Tuning a nanobody against a Methanofollis HEAT repeat protein

Target sequence: MGKIEEMESAGDLDGIADKVRSGATSERVAAAWKLGAHGDEGVRRLMPLLLDGSLEERWRAAMGLTRAGEKAVDPLIGALASERPETRSAAAWALQEIGDRKAVKPLIKALEDSEDSCRWMAAACLIRFADEEGLKALEDALGKESEEGRGYIGLLAEGS

Starting nanobody (VHH): QVQLVESGGALVQPGGSLRLSCAASGFTSGPLISRWYRQAPGKEREWVAGINPPRNEIKYEDSVKGRFTISRDDARNTVYLQMNSLKPEDTAVYYCAKLGKDSNGYLDFYWGQGTQVTVSS

Computed backbone of the complex, before any changes:
């Protein structure tokens, strides 16, 4: 019954990627999640949406990339260098959801991001990773944050 | 104001056991992370064990795995470190550290004063 399942059976991953952008709301989420199951080929199609997509496309792509797991880790680490703060934040979130410790050092670097929201997301991600190297760096970074920032980091670390 | 108070440090013989306690007060919500660290004379502080509340993940430094057990009692706001099969190289001041929110809701790391553990015959 699903258009996305038909496209998948036909090997039409490009058609599935089009549904992330143009489908009904439920189709867009399902399409992104389905692409995440297709390894490198799914990652290749999700990454442009993360890097250059609209708000909705970016977060759908981030969610689909979490399903891709380890295959998405290196591309997501690369996205932490995006000039778009919203992409940097979504990449950090996806890396933490995947949970690969390869992300710890890149996230430590993100504690120095120029954008408050990116620093706060990186801090929350390192709390959730709970890696000792990340927590050591976080202790120093929290000392430099405002009281407001420490409040938001706490909310982000407890959320979801 | 947040306070962490460690207790339970003592002089013990090799092979002995100790239980360290870290009593916490002044946090407005439970700590997000609880940790034990230790510092031997002339050495840098090193991580020993930790609890991460979201999934109650427990992790240990390799040299203490199988010998030390971290646990918590949320009703008493206390974290424990049960140390078994103690060795002279476990001699150190043991510190409790917690990441949590103070009475104003602001997140920070907090440290106790430390408790001395000495393993010697």
């Amino acid at each position: 019954m699903g258009k996305i399942e038909e496209m998948e059976s036909a090997g039409d991953l490009d058609g599935i990627a089009d549904k992330v952008r143009s489908g009904a709301t439920s189709e867009r989420v399902a399409a992104a999640w389905k692409l995440g199951a297709h390894g490198d080929e799914g990652v290749r199609r999700l990454m442009p949406l993360l890097l250059d997509g609209s708000l909705e496309e970016r977060w759908r792509a981030a969610m689909g990339l979490t399903r891709a797991g380890e295959k998405a880790v290196d591309p997501l680490i690369g996205a932490l260098a995006s000039e778009r703060p919203e992409t940097r934040s979504a990449a950090a979130w996806a890396l933490q959801e995947i949970g690969d410790r390869k992300a710890v050092k890149p996230l430590i670097k993100a504690l120095e991001d120029s954008e408050d929201s990116c620093r706060w997301m990186a801090a929350a991600c390192l709390i959730r990773f709970a890696d000792e190297e990340g927590l050591k760096a976080l202790e120093d970074a929290l000392g430099k944050e405002s009281e407001e920032g420490r409040g938001y980091i706490g909310l982000l670390a407890e959320g979801s | 104001q947040v306070q962490l108070v460690e207790s339970g440090g003592a002089l013990v013989q090799p092979g002995g056991s100790l239980r360290l306690s870290c009593a916490a007060s002044g946090f407005t919500s439970g700590p997000l992370i609880s940790r034990w660290y230790r510092q031997a004379p002339g050495k840098e502080r090193e991580w020993v064990a930790g609890i991460n509340p979201p999934r109650n993940e427990i992790k240990y430094e390799d040299s203490v795995k199988g010998r030390f057990t971290i646990s918590r009692d949320d009703a008493r706001n206390t974290v424990y470190l049960q140390m078994n099969s103690l060795k002279p190289e476990d001699t150190a001041v043991y510190y409790c550290a917690k990441l949590g929110k103070d009475s104003n809701g602001y997140l920070d790391f907090y440290w106790g004063q430390g408790t001395q553990v000495t393993v010697s015959s």

The target is a PBS lyase HEAT domain repeat-containing protein from Methanofollis, or possibly one domain of it. The site is mostly helical, with hydrophobic target residues (I127, L135, L138, L142, I153) lying among glutamates (E132, E139, E147, E158) and arginines (R128, R150). The nanobody meets it with its CDR loops and part of its framework. Numbering is sequential along each chain, with no antibody scheme.

All structures and binding effects here are computed, not observed. Each step makes substitutions in the template, meaning the best design so far.

Step 1. What happens to binding with R to V at position 35 in CDR1 and Y to I at position 106 in CDR3? Prediction: it likely goes down, so the template stays. In the template, binder R35 forms a salt bridge with target E132, and binder Y106 rests against target E147. Valine cannot pair with a charge, which may explain the loss. However, the variant has no reliable modelled position on the target, and this step cannot separate the two substitutions.

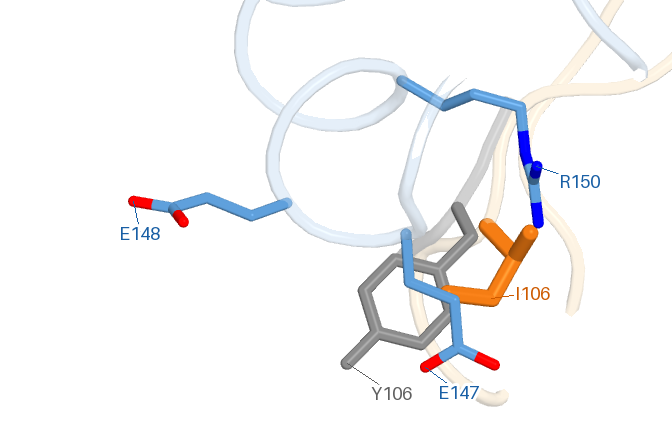
Y to I at position 106 near target E147, E148 and R150, with the old side chain gray, the new one orange and target residues blue. The close-ups each come from a single predicted structure, whose polar contacts are dashed; only those that persist from model to model count as bonds in the text.

Step 2. Could G to E at position 105 and Y to F at position 106, both in CDR3, weaken the interaction? Prediction: yes, they likely weaken it, and both are dropped. Binder G105 only grazes target G151, while binder Y106 lies against target E147. The variant's contacts are uncertain. Glutamate could restrict the loop or add unwelcome negative charge near an acidic patch, though the lost tyrosine hydroxyl might also matter.

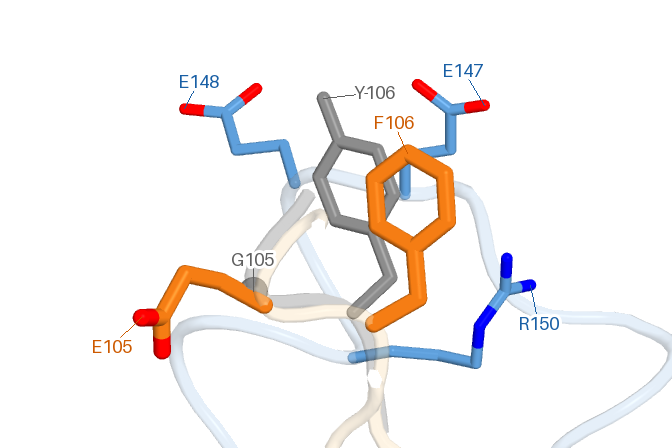
G to E at position 105 and Y to F at position 106, with target E147, E148 and R150.

Step 3. What is the call on R to I at position 55 in CDR2 and F to W at position 109 in CDR3: keep, cut or indifferent? Prediction: cut; binding should worsen greatly. Binder R55 just brushes target R128, whereas binder F109 nestles among target L135, L138, E139 and L142. No convincing complex emerges for the variant. Tryptophan may be too bulky for a patch that suits a phenyl ring, but the change at 55 could share the blame.

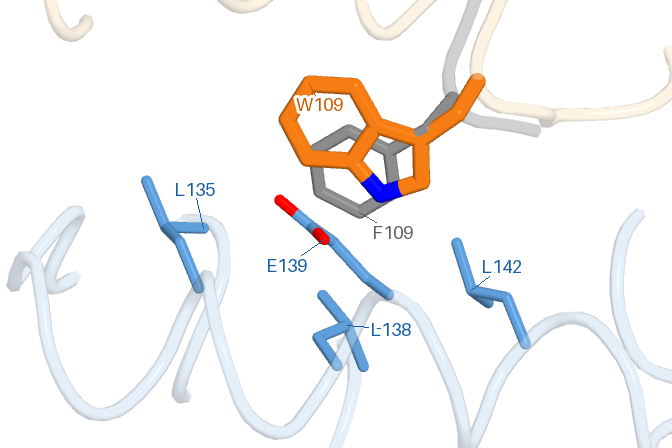
F to W at position 109, with target L135, L138, E139 and L142.

Step 4. What follows from I to E at position 33 in CDR1 and R to V at position 55 in CDR2? Prediction: decline. The expected loss is large, so neither is kept. Binder I33 sits against target I127 and L135, while binder R55 makes only glancing contact. The variant cannot be placed with confidence. One plausible cost is putting a carboxylate, which prefers water, against hydrophobic side chains.

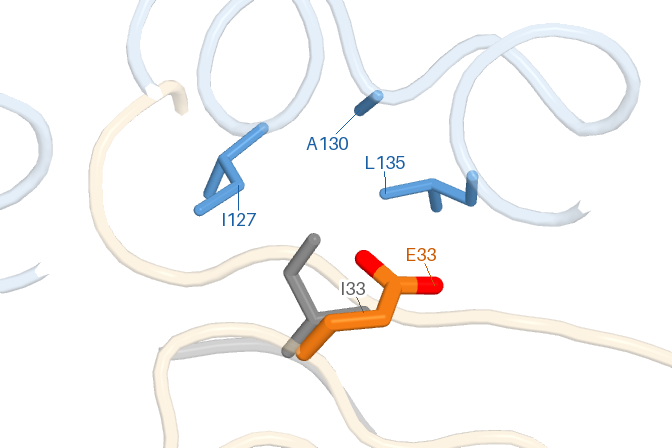
I to E at position 33, with target I127, A130 and L135.

Step 5. Before L to R at position 99 and L to W at position 107, both in CDR3, go on the order sheet, do they hurt binding? Prediction: yes, binding likely suffers badly, so they stay off. Binder L99 touches target I127. Binder L107 fits against target L142, R150 and I153, with a backbone hydrogen bond to R150. The variant's fit is unresolved, but burying a charge at 99 or crowding the surface at 107 could each spoil this packing.

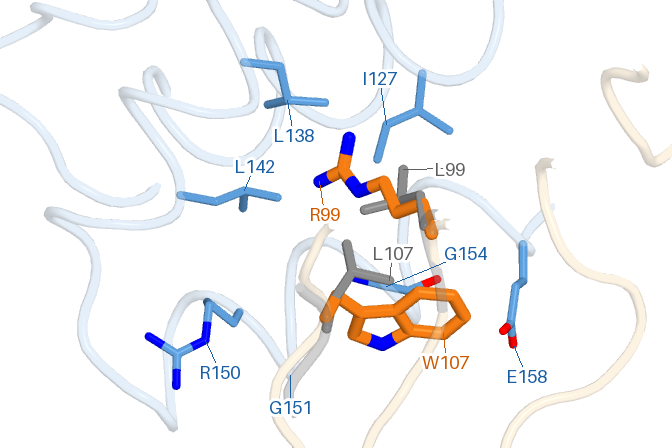
L to R at position 99 and L to W at position 107, laid onto the template's pose, with target I127, L138, L142, R150, G151, G154 and E158.

Step 6. What happens to binding with L to R at position 32 in CDR1 and R to H at position 55 in CDR2? Prediction: it likely falls sharply, and the template stands. Binder L32 leans on target E158, and binder R55 skims target R128. An arginine near a glutamate might suggest a salt bridge, yet no dependable bound arrangement appears. Leucine's shape may matter more here than charge pairing, although the histidine's effect is unknown.

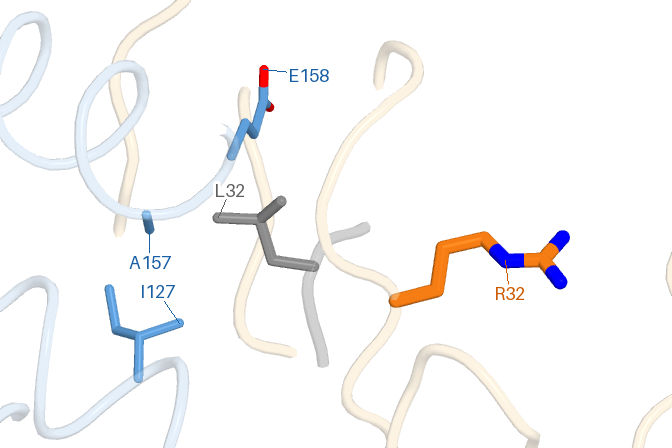
L to R at position 32, with target I127, A157 and E158.

Step 7. Could P to L at position 54 in CDR2 weaken the interaction? Prediction: unlikely; it should strengthen it, and this variant becomes the template. The proline has no consistent target contact, whereas leucine settles against target R128. Its neighbors engage too: binder N52 gains a hydrogen bond to the backbone of target R128, and binder R55 to the backbone of target Q96. Leucine probably adds useful packing, and removing proline's rigid ring may let the loop sit closer.

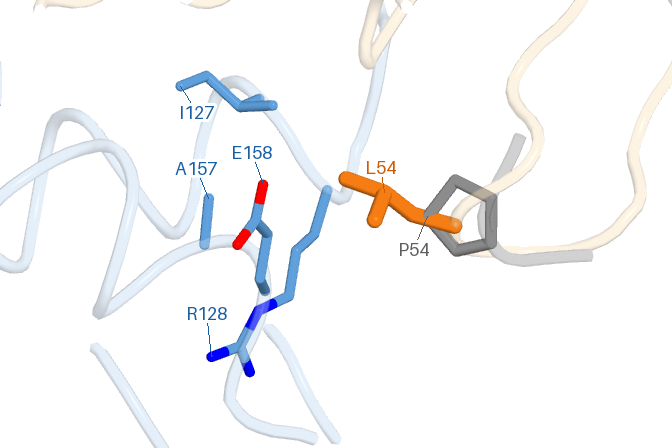
P to L at position 54, with target I127, R128, A157 and E158.

Step 8. Keep, cut or indifferent: N to M at position 52 in CDR2 with F to K at position 109 in CDR3? Prediction: cut; modelled binding is far worse. Binder N52 touches target A130 and hydrogen bonds to the backbone of target R128, a bond methionine's side chain cannot donate. At 109, lysine puts a charge where the phenyl ring covers target leucines. Either could be damaging, and the variant gives no trustworthy contacts to decide between them.

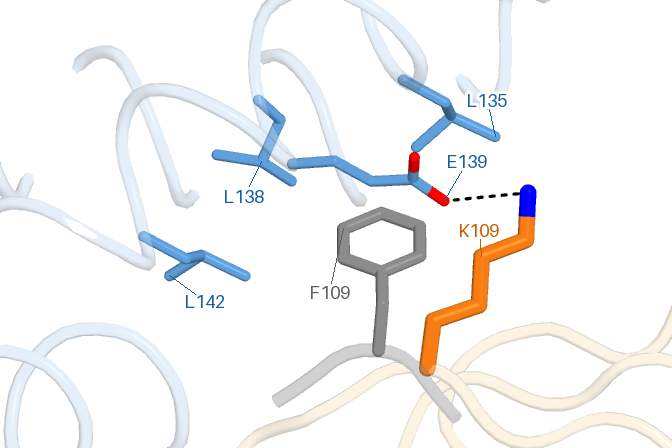
F to K at position 109, with target L135, L138, E139 and L142.

Step 9. Which word sums up R to H at position 35 in CDR1 with N to V at position 52 in CDR2? Prediction: decline. The computed drop is steep, and both are discarded. In this template, binder R35 pairs with target E132 and also lies along target L135. Histidine is shorter and mostly uncharged, while valine lacks the amide that binder N52 can offer the backbone of target R128. Lost polar contacts are a reasonable guess, though the variant's placement is uncertain.

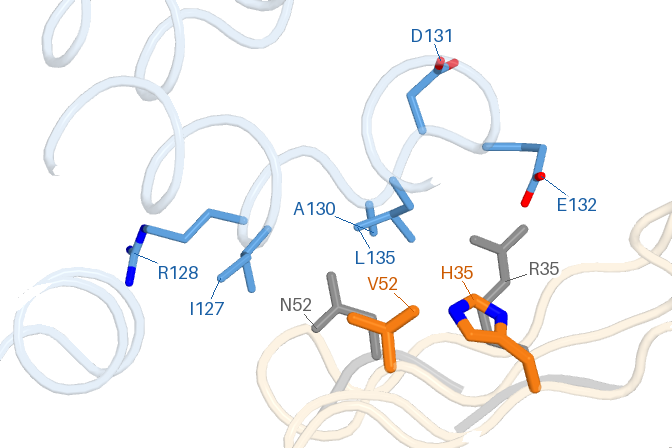
R to H at position 35 and N to V at position 52, with target I127, R128, A130, D131, E132 and L135.

Step 10. Do Y to V at position 106 and F to L at position 109, both in CDR3, hurt binding? Prediction: yes, binding likely suffers, so the template is unchanged. Binder V106 keeps the contact with target E147 and adds target R150. Binder L109 still reaches target E139 but loses target L135, L138 and L142. That lost packing is the likelier cause: leucine is hydrophobic, but seems too small to stand in for the ring.

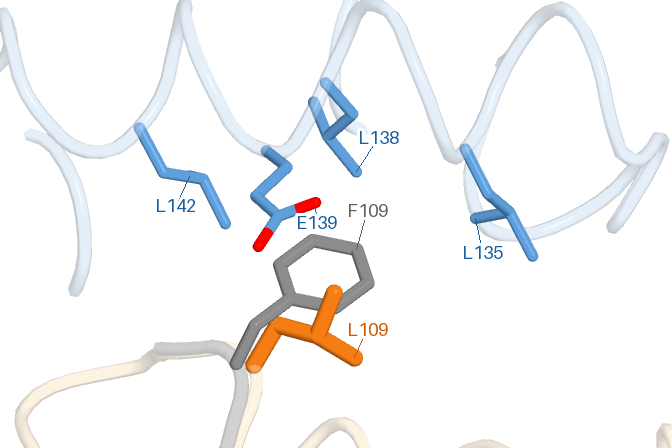
F to L at position 109, with target L135, L138, E139 and L142.

Step 11. What happens to binding with Y to I at position 106 alone? Prediction: it likely stays put, and the template keeps its tyrosine. Isoleucine preserves this CDR3 contact with target E147 and also touches target R150, with no clear benefit. The aromatic ring therefore looks dispensable. That points toward the partner substitutions as the trouble in steps 1, 2 and 10, although the template or the residue at 106 differs in those steps.

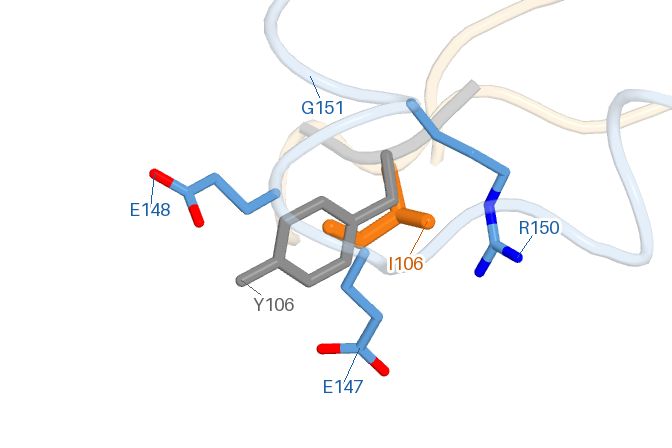
Y to I at position 106, with target E147, E148, R150 and G151.

Step 12. Could L to F at position 32 in CDR1 weaken the interaction? Prediction: yes, it likely does, so leucine stays. In this template, binder L32 contacts target I127 and E158. Phenylalanine keeps E158 but trades I127 for target G154, which binder K101 now touches as well. Contact with a glycine is probably poor compensation for leaving a hydrophobic side chain.

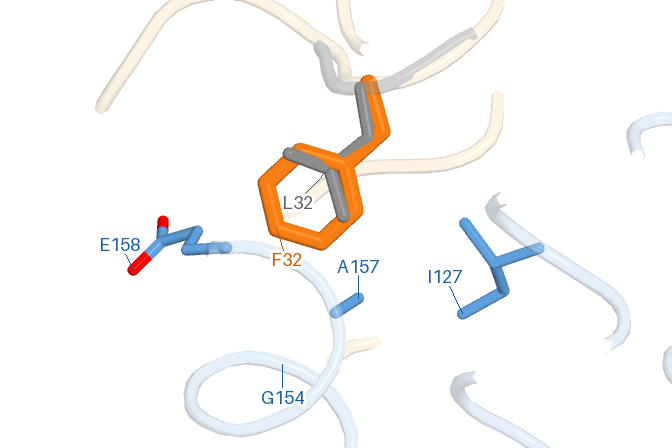
L to F at position 32, with target I127, G154, A157 and E158.

Step 13. What is the call on N to R at position 104 with Y to I at position 106, both in CDR3? Prediction: keep; binding should improve, and both enter the template. Binder N104 has no lasting target contact, but arginine reaches target E147 to form a salt bridge. Binder I106 again adds target R150 to the tyrosine's contact with E147. Because that substitution alone is neutral on the same template, the arginine probably supplies the gain.

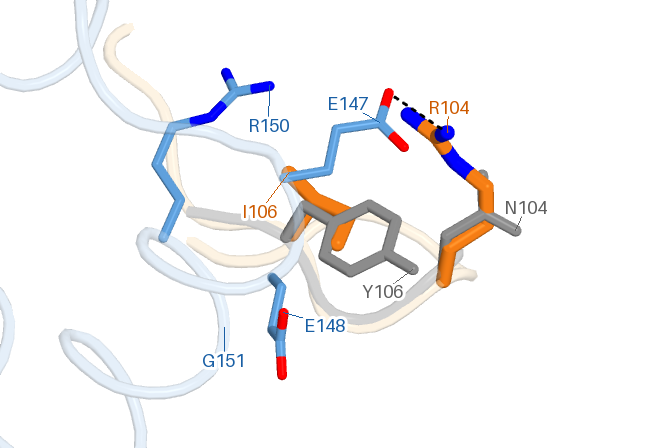
N to R at position 104 and Y to I at position 106, with target E147, E148, R150 and G151.

Step 14. What comes of L to V at position 32 in CDR1 and F to H at position 109 in CDR3? Prediction: decline. The modelled loss is severe, and neither is carried forward. The variant finds no well-defined position on the target. Valine may fall short of target I127 and E158, which leucine reaches, and histidine is a smaller, more polar ring for covering target L135, L138 and L142.

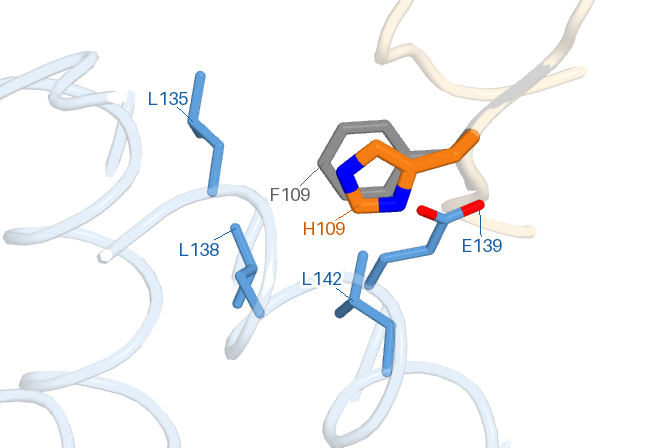
F to H at position 109, laid onto the template's pose, with target L135, L138, E139 and L142.

Step 15. Would ordering S to G at position 29 in CDR1 and P to Y at position 53 in CDR2 hurt binding? Prediction: no, it should help, and both join the template. Binder S29 only brushes target E158, and glycine makes no steady contact. Neither proline nor tyrosine at 53 consistently touches the target. The contacts do not explain this gain, and neither substitution can take sole credit.

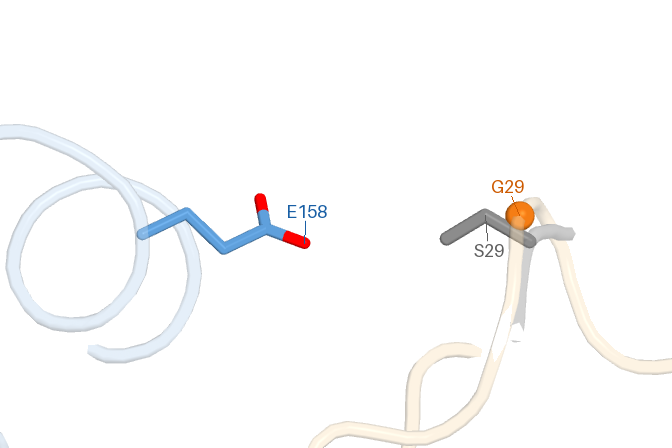
S to G at position 29, with target E158.

The best design is the one from step 15, predicted to bind far better than the start, with a confidently modelled interface. It carries S to G at position 29, P to Y at position 53, P to L at position 54, N to R at position 104 and Y to I at position 106.

Final sequence: QVQLVESGGALVQPGGSLRLSCAASGFTGGPLISRWYRQAPGKEREWVAGINYLRNEIKYEDSVKGRFTISRDDARNTVYLQMNSLKPEDTAVYYCAKLGKDSRGILDFYWGQGTQVTVSS

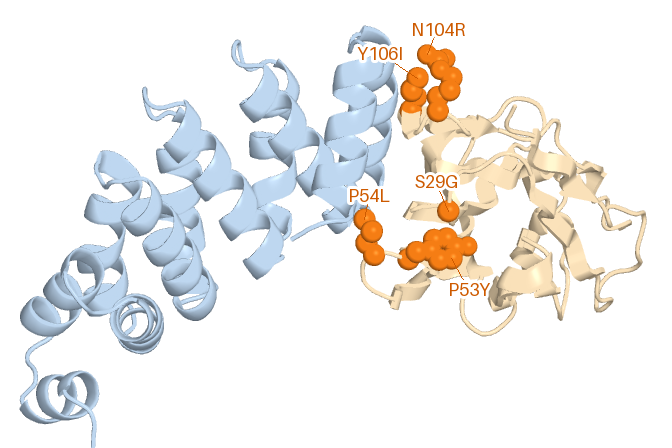
The whole final complex, with the target pale blue, the binder pale orange and side chains that differ from the start as orange spheres.

What does this target want? The predictions favor closely fitted hydrophobic side chains: phenylalanine at binder 109 over target L135, L138 and L142, leucines at 32 and 99 against target I127, leucine at 107 against target R150 and I153, and leucine at 54 on target R128. Binder I33 lies beside target A130 in the final model, and position 106 accepts tyrosine or isoleucine.

Around that core, they favor positive charges facing the glutamates: binder R35 with target E132, R104 with target E147 and, though never varied, K101 with target E158. Binder N52 and R55 hydrogen bond to the target backbone. Also present but untested are hydrogen bonds from framework Y37 and W111 to target E132 and E139, and a salt bridge from binder D108 to target R150.

The predictions argue against charges at the hydrophobic positions, larger or smaller replacements at 32 and 109, extra bulk at 107, glutamate at 105, and giving up R35 or N52. Most of these warnings come from paired substitutions, so they are less certain for any single position.